# Improving a Nanobody Against a Tail Collar Domain, One Swap at a Time

The target is the tail collar domain from Rivihabitans pingtungensis; the sequence shown may be one domain of a longer protein.

Target sequence: MEAFIGTIMPWAGNYVPQGWLACDGATYSFMQQSQFQALYAVIGNTYGGSSAAQTFAVPDLRGRVPMGAGNALRPGTVTTLSVGAGTTQLPALAVNYIICYNGLFPMRDD

Starting binder, a nanobody numbered sequentially along its chain: EVQLQESGGGLVQAGGSLRLSCAASGSIRFIIPRGWYRQAPGKQREVVAVIFRDGMTFYVDSVKGRFTISRDNAKNTVYLQMNSLKPEDTAVYYCNVITLRRRFKFEWGKGTLVTVSS

Predicted starting complex, target first:
């Protein structure tokens, strides 16, 4: 099953699959790297870059947990979470996150 | 498969104008941005202009203000209006589309030669 362009998923493989990019905050030129034009059409500049520079960025999920966006926290917002007091630590396991740039195009109604 | 046919190239004096056309046929659903590229002798192919599905347009700096990309969805045709042409605009001009139905795929036309004489 193919993924929709813009799909983000955790990835445990040792290389990024063809059609996907690492969610490492990298900036791309949608004019010079035309393979990313469809991804730009889906995510715009939500995560960085500027249309004036003809660029966009993928999310940077390195060292971050993704969380649900909404009215209080808009997509692309970077924030910190407070947990406990003092020296409280949470166990975590780092996995790579990847975003699809080549797959099904998510159609909009109108 | 999408098939592309460019037209409108030719010889023109510096300062003149040409209008290129690119007609798309075949399976044209989900066409995501149409673009114009050019390749001058001895140089690599470079982007000139792109029009996205939502109608937004972008241009390489060397043609901003002189070239306009547009489209006619009823005819599945994309245009490049080239005004104030300079000899450095001389190149073979190619159109492309990106089709996303099954997988990412570029479709290219055969190209049309534009020659700008001084």
């Amino acid at each position: 099953m193919e993924a929709f362009i813009g799909t983000i998923m955790p990835w445990a493989g040792n290389y990024v699959p063809q059609g996907w990019l690492a969610c490492d905050g990298a900036t791309y030129s949608f004019m010079q790297q035309s393979q990313f034009q469809a991804l730009y059409a889906v995510i715009g500049n939500t995560y960085g870059g500027s249309s004036a520079a003809q660029t966009f960025a993928v999310p940077d999920l390195r060292g971050r947990v993704p969380m649900g966006a909404g009215n209080a926290l808009r997509p692309g917002t970077v924030t910190t979470l407070s947990v406990g007091a003092g020296t409280t630590q949470l166990p975590a396991l780092a996995v790579n996150y990847i975003i699809c740039y080549n797959g099904l195009f998510p159609m909009r109604d109108d | 498969e999408v098939q592309l046919q460019e037209s409108g190239g030719g010889l023109v004096q510096a300062g003149g104008s040409l209008r290129l056309s690119c007609a798309a046929s075949g399976s044209i659903r989900f066409i995501i941005p149409r673009g114009w590229y050019r390749q001058a002798p001895g140089k690599q192919r470079e982007v000139v202009a792109v029009i996205f599905r939502d109608g937004m347009t972008f241009y390489v700096d060397s043609v901003k203000g002189r070239f306009t990309i547009s489209r006619d969805n009823a005819k599945n045709t994309v245009y490049l209006q080239m005004n104030s042409l300079k000899p450095e605009d001389t190149a073979v001009y190619y159109c492309n589309v990106i089709t996303l139905r099954r997988r990412f795929k570029f479709e290219w036309g055969k190209g049309t030669l534009v020659t700008v004489s001084s």

Every structure, gain, loss and neutral result described here is a computed estimate, not a laboratory measurement.

## 1. Leu100Pro with Phe104Leu

The starting design is the first baseline. This variant makes two swaps in the binder's CDR3 loop, Leu100Pro and Phe104Leu, and it ranks better. In the baseline, Leu100 packs against the target's Ile5 and Phe105, while Phe104 lies on the target's Gln35 and Asn102 and its backbone hydrogen-bonds to Asn102. After the swaps, Pro100 sits against the target's Met107, and Leu104 reaches Ile5 and Ala38. A plausible reason is that Leu104 places a greasy side chain on greasy target residues, but the swaps come together, so neither can claim the gain. Both carry forward into the new baseline.

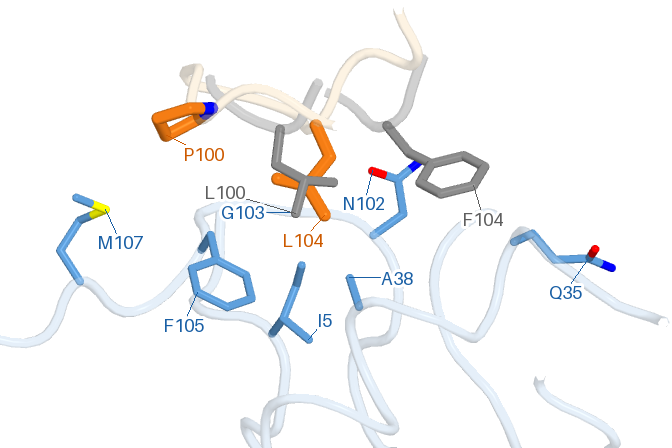
Phe104Leu and Leu100Pro near the target's Ile5, Ala38, Asn102, Phe105 and Met107, with the old side chains gray, the new ones orange and the target's residues blue. Only one of the repeated predictions is pictured each time, with dashes for its possible hydrogen bonds; the text follows the consensus of the predictions, so the two can differ.

## 2. Phe58Val

Position 58 is in the binder's CDR2, and this variant swaps its phenylalanine for valine. Predicted affinity is far lower, so the baseline stays. Phe58 packs on the target's Phe30, Met31, Ser51 and Gln54. With Val58, the model finds no binding arrangement it can trust, so there are no new contacts to read. Valine is much smaller and has no ring, which probably leaves this largely greasy patch poorly filled.

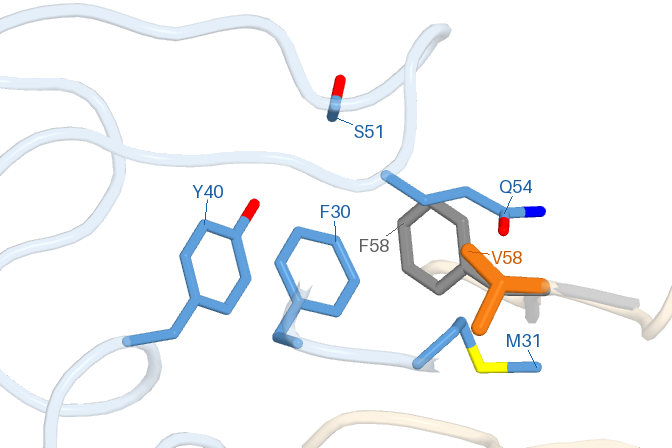
Phe58Val beside the target's Phe30, Met31, Tyr40, Ser51 and Gln54.

## 3. Phe52Tyr with Pro100Met

Here one swap falls in CDR2, Phe52Tyr, and one in CDR3, Pro100Met. The pair is strongly disfavored by the calculation and is dropped. In the baseline, the binder's Phe52 packs on the target's Phe30 and Tyr40, and Pro100 packs on Met107. The variant has no reliable predicted placement for either new residue. Tyrosine adds a polar hydroxyl and methionine a longer, flexible chain; either might be the problem, and this pairing can't say which.

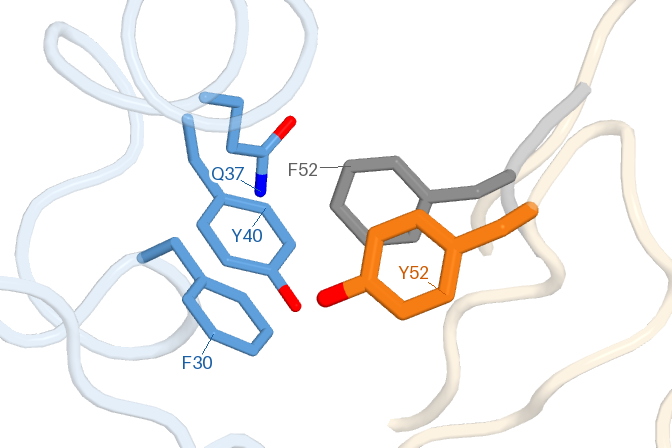
Phe52Tyr, with the variant laid onto the earlier design's pose, near the target's Phe30, Gln37 and Tyr40.

## 4. Val50Tyr

This variant changes a single CDR2 residue, Val50Tyr. The predicted effect is negative and large, and the baseline is kept. Val50 is a compact side chain resting on the target's Met31. Once tyrosine replaces it, the modelled complex is too uncertain to supply contacts. The likeliest explanation is size: tyrosine is far bulkier than valine and may not fit the space available.

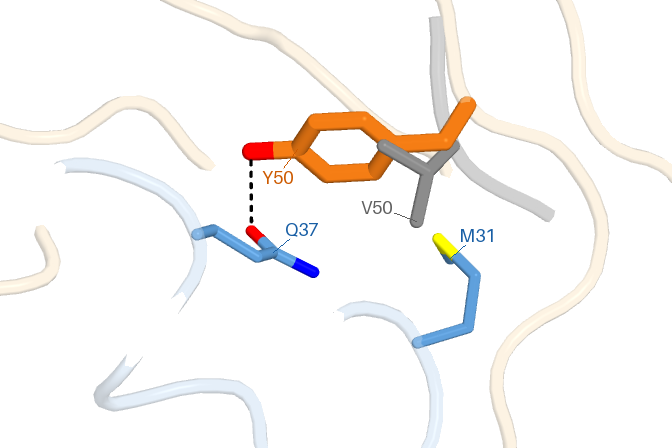
Val50Tyr near the target's Met31 and Gln37.

## 5. Arg53Tyr

Also in CDR2, Arg53Tyr replaces a charged side chain with an aromatic one. The variant ranks better, and Tyr53 joins the baseline. Arg53 merely grazes the target's Asp110, whereas Tyr53 packs on the target's Phe105. Neighboring binder residues gain contacts too: Phe30 with the target's Phe105, Phe52 with Gln37, and Phe58 with Tyr40. Aromatic side chains often pack well together, which probably makes tyrosine the better partner for this part of the target.

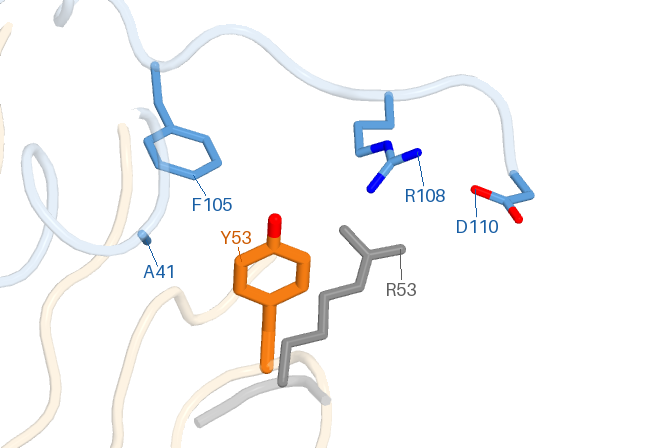
Arg53Tyr near the target's Ala41, Phe105, Arg108 and Asp110.

## 6. Arg103Asn with Phe106Trp

Two CDR3 swaps are made together, Arg103Asn and Phe106Trp. By the model, this variant is less likely to bind, and neither swap is retained. Arg103 has only light contact with the target's Met1, Asn102 and Gly103, and Asn103 still brushes the latter two. Phe106 packs on the target's Ser34 and Gln35; Trp106 keeps Gln35 but loses Ser34. The binder's Pro100 also loses Met107. Tryptophan's extra bulk may fit less well, though the loss of arginine's charge could matter as well.

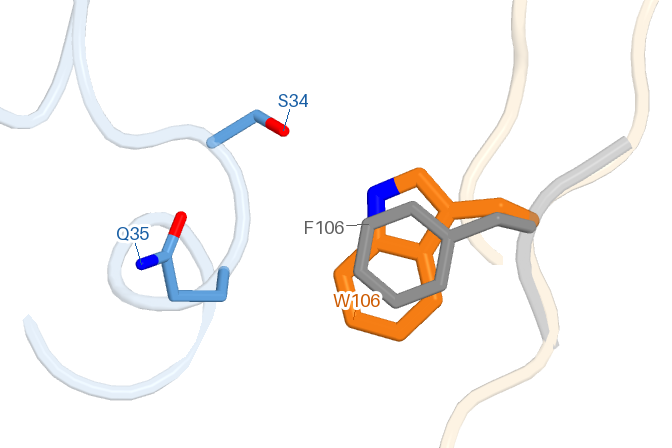
Phe106Trp near the target's Ser34 and Gln35.

## 7. Arg102Trp with Leu104Tyr

This CDR3 variant combines Arg102Trp and Leu104Tyr. It ranks far worse, leaving the baseline unchanged. At position 102, both arginine and tryptophan pack on the target's Glu2. At 104, leucine touches the target's Ile5, Ala38 and Asn102. Tyr104 keeps the last two, adds packing and a side-chain hydrogen bond to the backbone of Gln35, but gives up Ile5. Its own backbone bond to Asn102 survives. Elsewhere, the binder's Phe30 loses Phe105 and Met107, and Ile32 loses Ala38, while Tyr37 gains a hydrogen bond to the target's Gln37. New polar contacts evidently don't offset the rest in the prediction, but the paired swaps can't be separated.

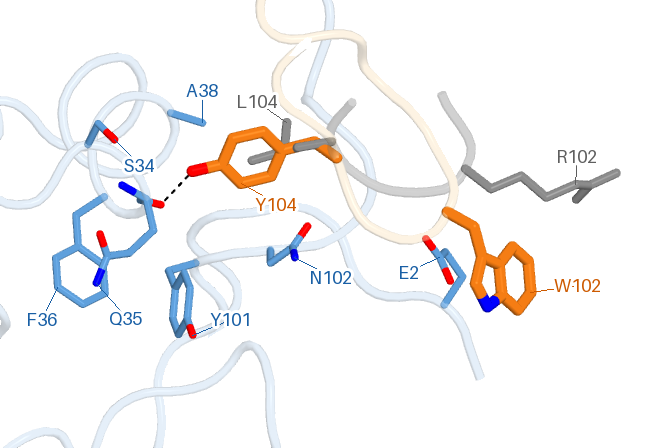
Leu104Tyr and Arg102Trp near the target's Glu2, Gln35, Ala38 and Asn102.

## 8. Leu104Phe

Position 104 is now tested alone, with Leu104Phe on a baseline that carries Pro100 and Tyr53. Predicted affinity is lower, and Leu104 stays. Phe104 still packs on the target's Ile5, Ala38 and Asn102, but its backbone hydrogen bond moves from Asn102 to Gly103. Around it, the binder's Phe30 and Tyr53 lose the target's Phe105, and Ile32 loses Ala38; Tyr37 and Val50 gain contact with Gln37. The larger ring may disturb its neighbors, since its direct packing is much the same.

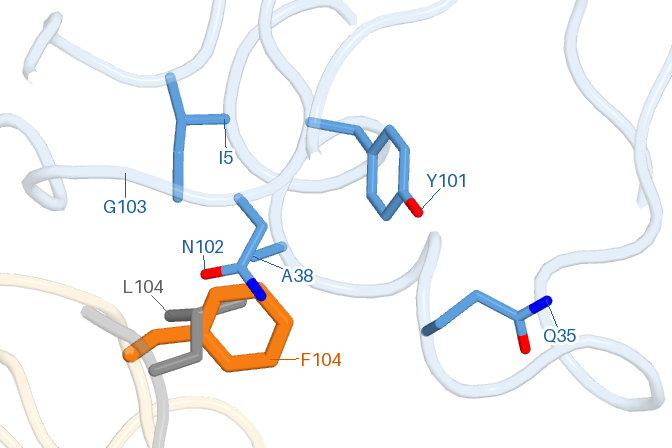
Leu104Phe near the target's Ile5, Ala38, Asn102 and Gly103.

## 9. Ile32Val

In CDR1, Ile32Val trims a greasy side chain slightly. The swap is disfavored by the calculation and isn't adopted. Ile32 packs on the target's Ala38 and Phe105, while Val32 holds only Phe105. The binder's Phe30 and Tyr53 also lose Phe105, and Ile98 loses Gln37, although Tyr37 and Val50 each gain contact with that glutamine. Valine is a little smaller than isoleucine, which fits the lost reach to Ala38.

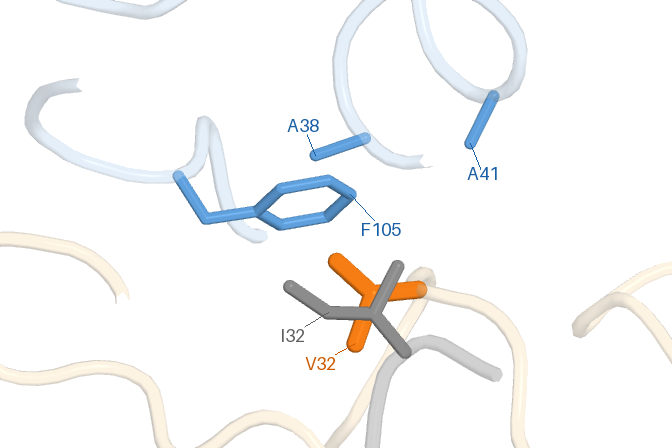
Ile32Val near the target's Ala38, Ala41 and Phe105.

## 10. Phe58Val, on the Tyr53 baseline

Phe58Val is tried again, this time with Tyr53 present. The predicted effect is again strongly negative, and Phe58 remains. In this baseline, Phe58 packs on the target's Phe30, Met31, Tyr40 and Ser51. The valine version once more lacks a binding pose the model can stand behind. The repeat suggests that Tyr53 doesn't make up for the missing bulk at 58.

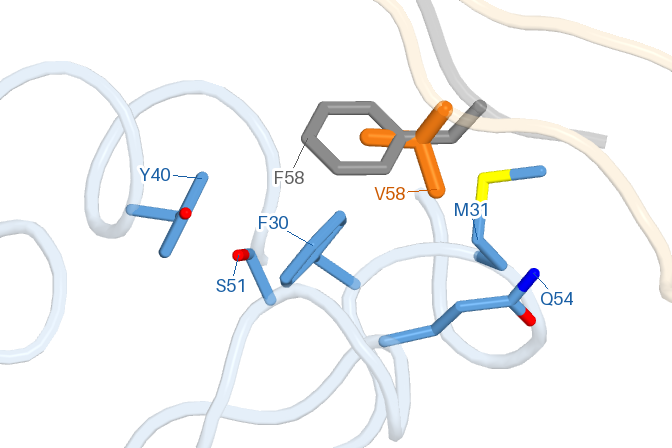
Phe58Val on the later baseline, near the target's Phe30, Met31, Tyr40, Ser51 and Gln54.

## 11. Phe52Tyr with Arg103Asn

Phe52Tyr in CDR2 is paired here with Arg103Asn in CDR3. This variant ranks far worse, and the baseline doesn't change. Phe52 packs on the target's Phe30, Gln37, Tyr40 and Ala41, while Arg103 lightly meets Met1, Asn102 and Gly103. No trustworthy arrangement emerges for the replacements. Tyrosine's added polarity may be unwelcome among the greasy residues, but Phe52Tyr has again come with a partner, so its own effect stays unproven.

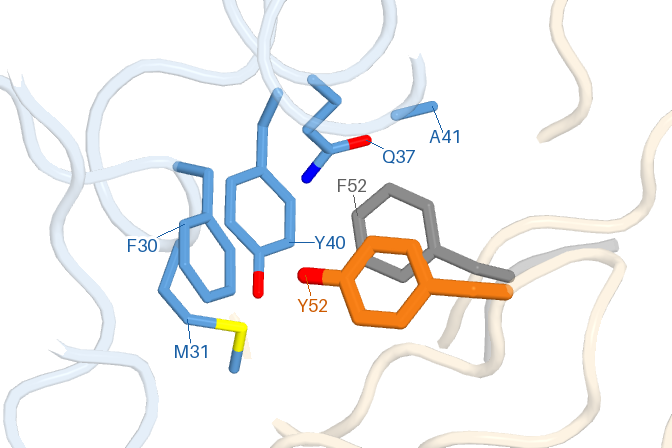
Phe52Tyr, with the variant laid onto the earlier design's pose, near the target's Phe30, Met31, Gln37, Tyr40 and Ala41.

## 12. Phe58Asn with Arg102Gly

This variant joins Phe58Asn in CDR2 to Arg102Gly in CDR3. It is much less likely to bind, by the model, and both swaps are left behind. Asn58 keeps packing on the target's Phe30 and Met31 but loses Tyr40 and Ser51. Arg102 packs on the target's Glu2, where Gly102 has only slight contact. The binder's Phe30 and Tyr53 lose Phe105, and Phe52 loses Ala41, while Met56 gains Tyr40. Asparagine is small and polar, a likely poor substitute for a ring here, yet the loss of Arg102 may contribute.

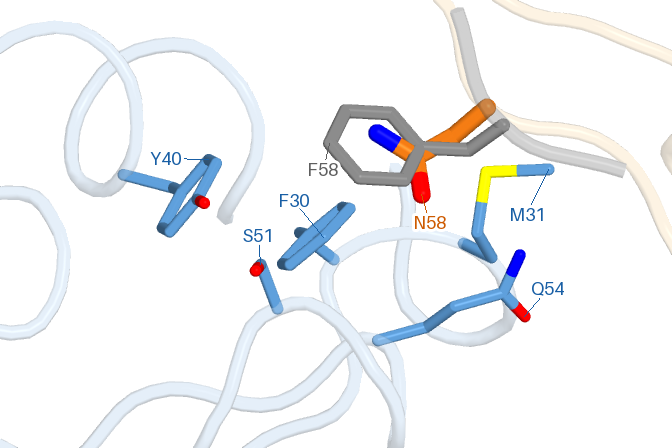
Phe58Asn near the target's Phe30, Met31, Tyr40, Ser51 and Gln54.

## 13. Tyr59Gln

Next to Phe58 in CDR2, Tyr59Gln exchanges an aromatic side chain for a polar one. The variant ranks worse, so Tyr59 is kept. Both residues form the same hydrogen bond to the target's Gln54 through the binder's backbone, so that bond doesn't explain the drop. What fades is packing elsewhere: the binder's Phe30 with Phe105, Phe58 with Tyr40, and Ile98 with Gln37. Perhaps the tyrosine ring helps support its neighbors.

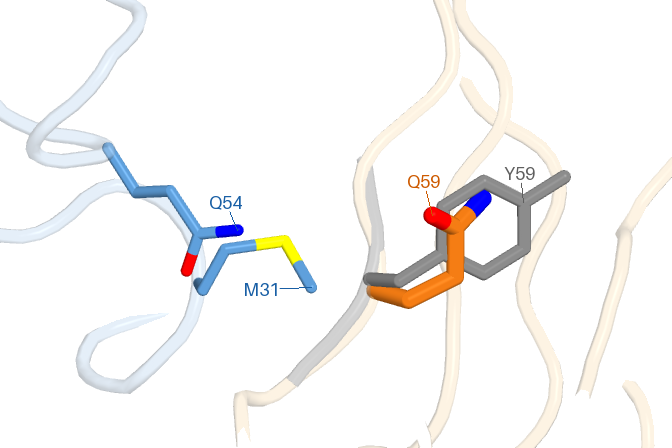
Tyr59Gln near the target's Met31 and Gln54.

## 14. Pro33Val

Pro33Val changes a CDR1 residue that faces the target's Gln37. Predicted affinity is higher, and Val33 enters the baseline. Proline and valine both pack on that same glutamine, and no other contact change stands out. The contacts therefore don't explain the improvement.

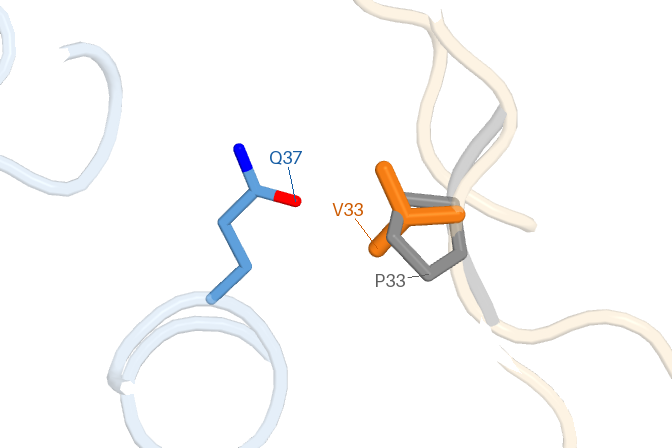
Pro33Val near the target's Gln37.

## 15. Met56Glu

In CDR2, Met56Glu puts a negative charge where a greasy side chain was. The calculation sees essentially no difference, and the baseline keeps Met56. Methionine just brushes the target's Tyr40; glutamate does the same and also grazes Ser51. Farther away, the binder's Arg102 gains packing on Glu2, while Arg103 loses its side-chain hydrogen bond to the backbone of Asn102. With so little contact at position 56, little is probably at stake.

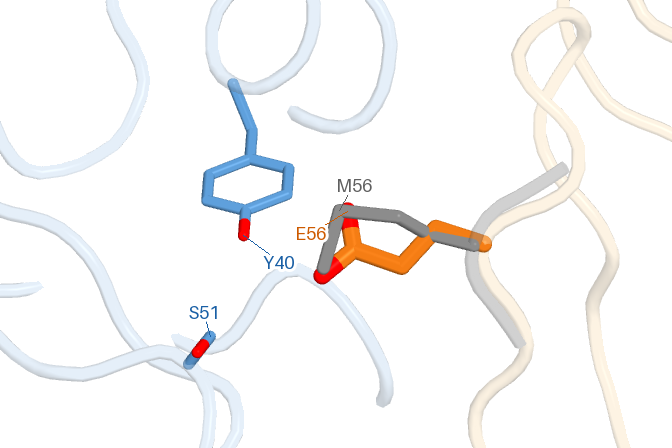
Met56Glu near the target's Tyr40 and Ser51.

## 16. Pro100Phe

Pro100Phe enlarges a CDR3 residue beside the target's Phe105 and Met107. It ranks far worse, and Pro100 stays. Proline touches those residues only lightly, whereas Phe100 packs on both, so the visible contacts point the opposite way from the outcome. The large ring may carry a cost that this contact picture doesn't show.

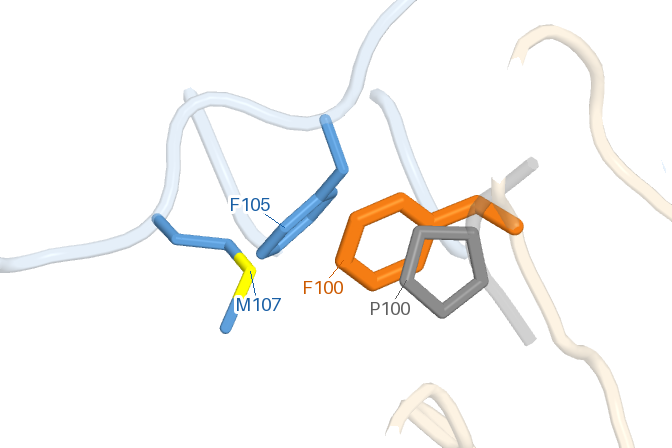
Pro100Phe near the target's Phe105 and Met107.

## 17. Phe58Arg

Phe58Arg places a long, charged side chain in the CDR2 position. Predicted affinity is lower, though the drop is smaller than with valine, and the swap isn't carried forward. Arg58 still packs on the target's Phe30 and Met31, gains Gln54 and a hydrogen bond to Ser51, but loses Tyr40, which the binder's Met56 now contacts. Arginine's length may preserve some packing, while its charge suits the greasy surroundings less well than a ring.

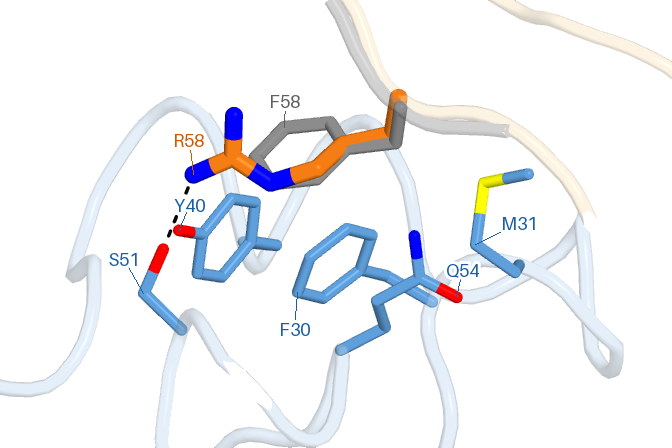
Phe58Arg near the target's Phe30, Met31, Tyr40, Ser51 and Gln54.

## What this target wants from a binder

The overall best design carries Pro33Val, Arg53Tyr, Leu100Pro and Phe104Leu, and it ranks far better than the starting design.

Final sequence: EVQLQESGGGLVQAGGSLRLSCAASGSIRFIIVRGWYRQAPGKQREVVAVIFYDGMTFYVDSVKGRFTISRDNAKNTVYLQMNSLKPEDTAVYYCNVITPRRRLKFEWGKGTLVTVSS

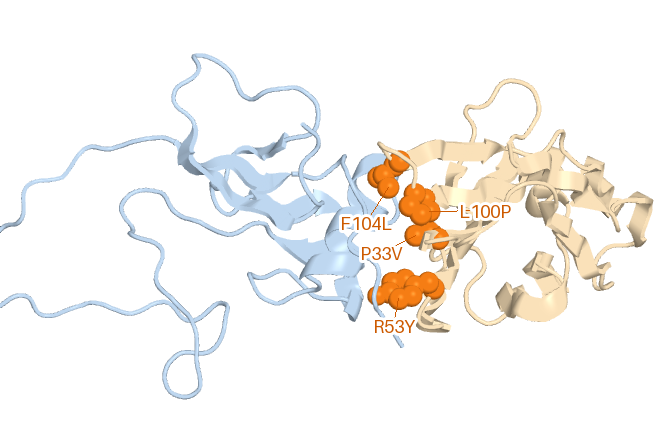
The whole final complex, with the target pale blue, the binder pale orange and the side chains that differ from the start shown as orange spheres.

The predictions favor a greasy, aromatic CDR2. Phe58 is its clearest anchor, against the target's Phe30, Met31, Tyr40 and Ser51: valine, asparagine and arginine all rank lower there, though asparagine arrived with a partner. Phe52 fills the neighboring patch, and tyrosine looks risky, but only from paired swaps. Position 50 wants compact valine rather than tyrosine, beside Met31. Tyr53 is favored over arginine; in the final model it hydrogen-bonds to the target's Arg108. Tyr59 is preferred to glutamine, while position 56 appears tolerant.

In CDR1, keep Ile32 against Phe105, and valine rather than proline at 33, facing Gln37. In CDR3, leucine at 104 suits Ile5 and Ala38 better than phenylalanine does. Keep proline at 100 and avoid phenylalanine there, even though it adds contact. Phe106 and Arg103 are also worth keeping, with less certainty, because their swaps always came in company; Arg103 forms a modelled salt bridge with the target's Glu2.

Above all, avoid shrinking the ring at 58 or forcing bulk into 50 and 100, and don't judge a swap by added contacts alone.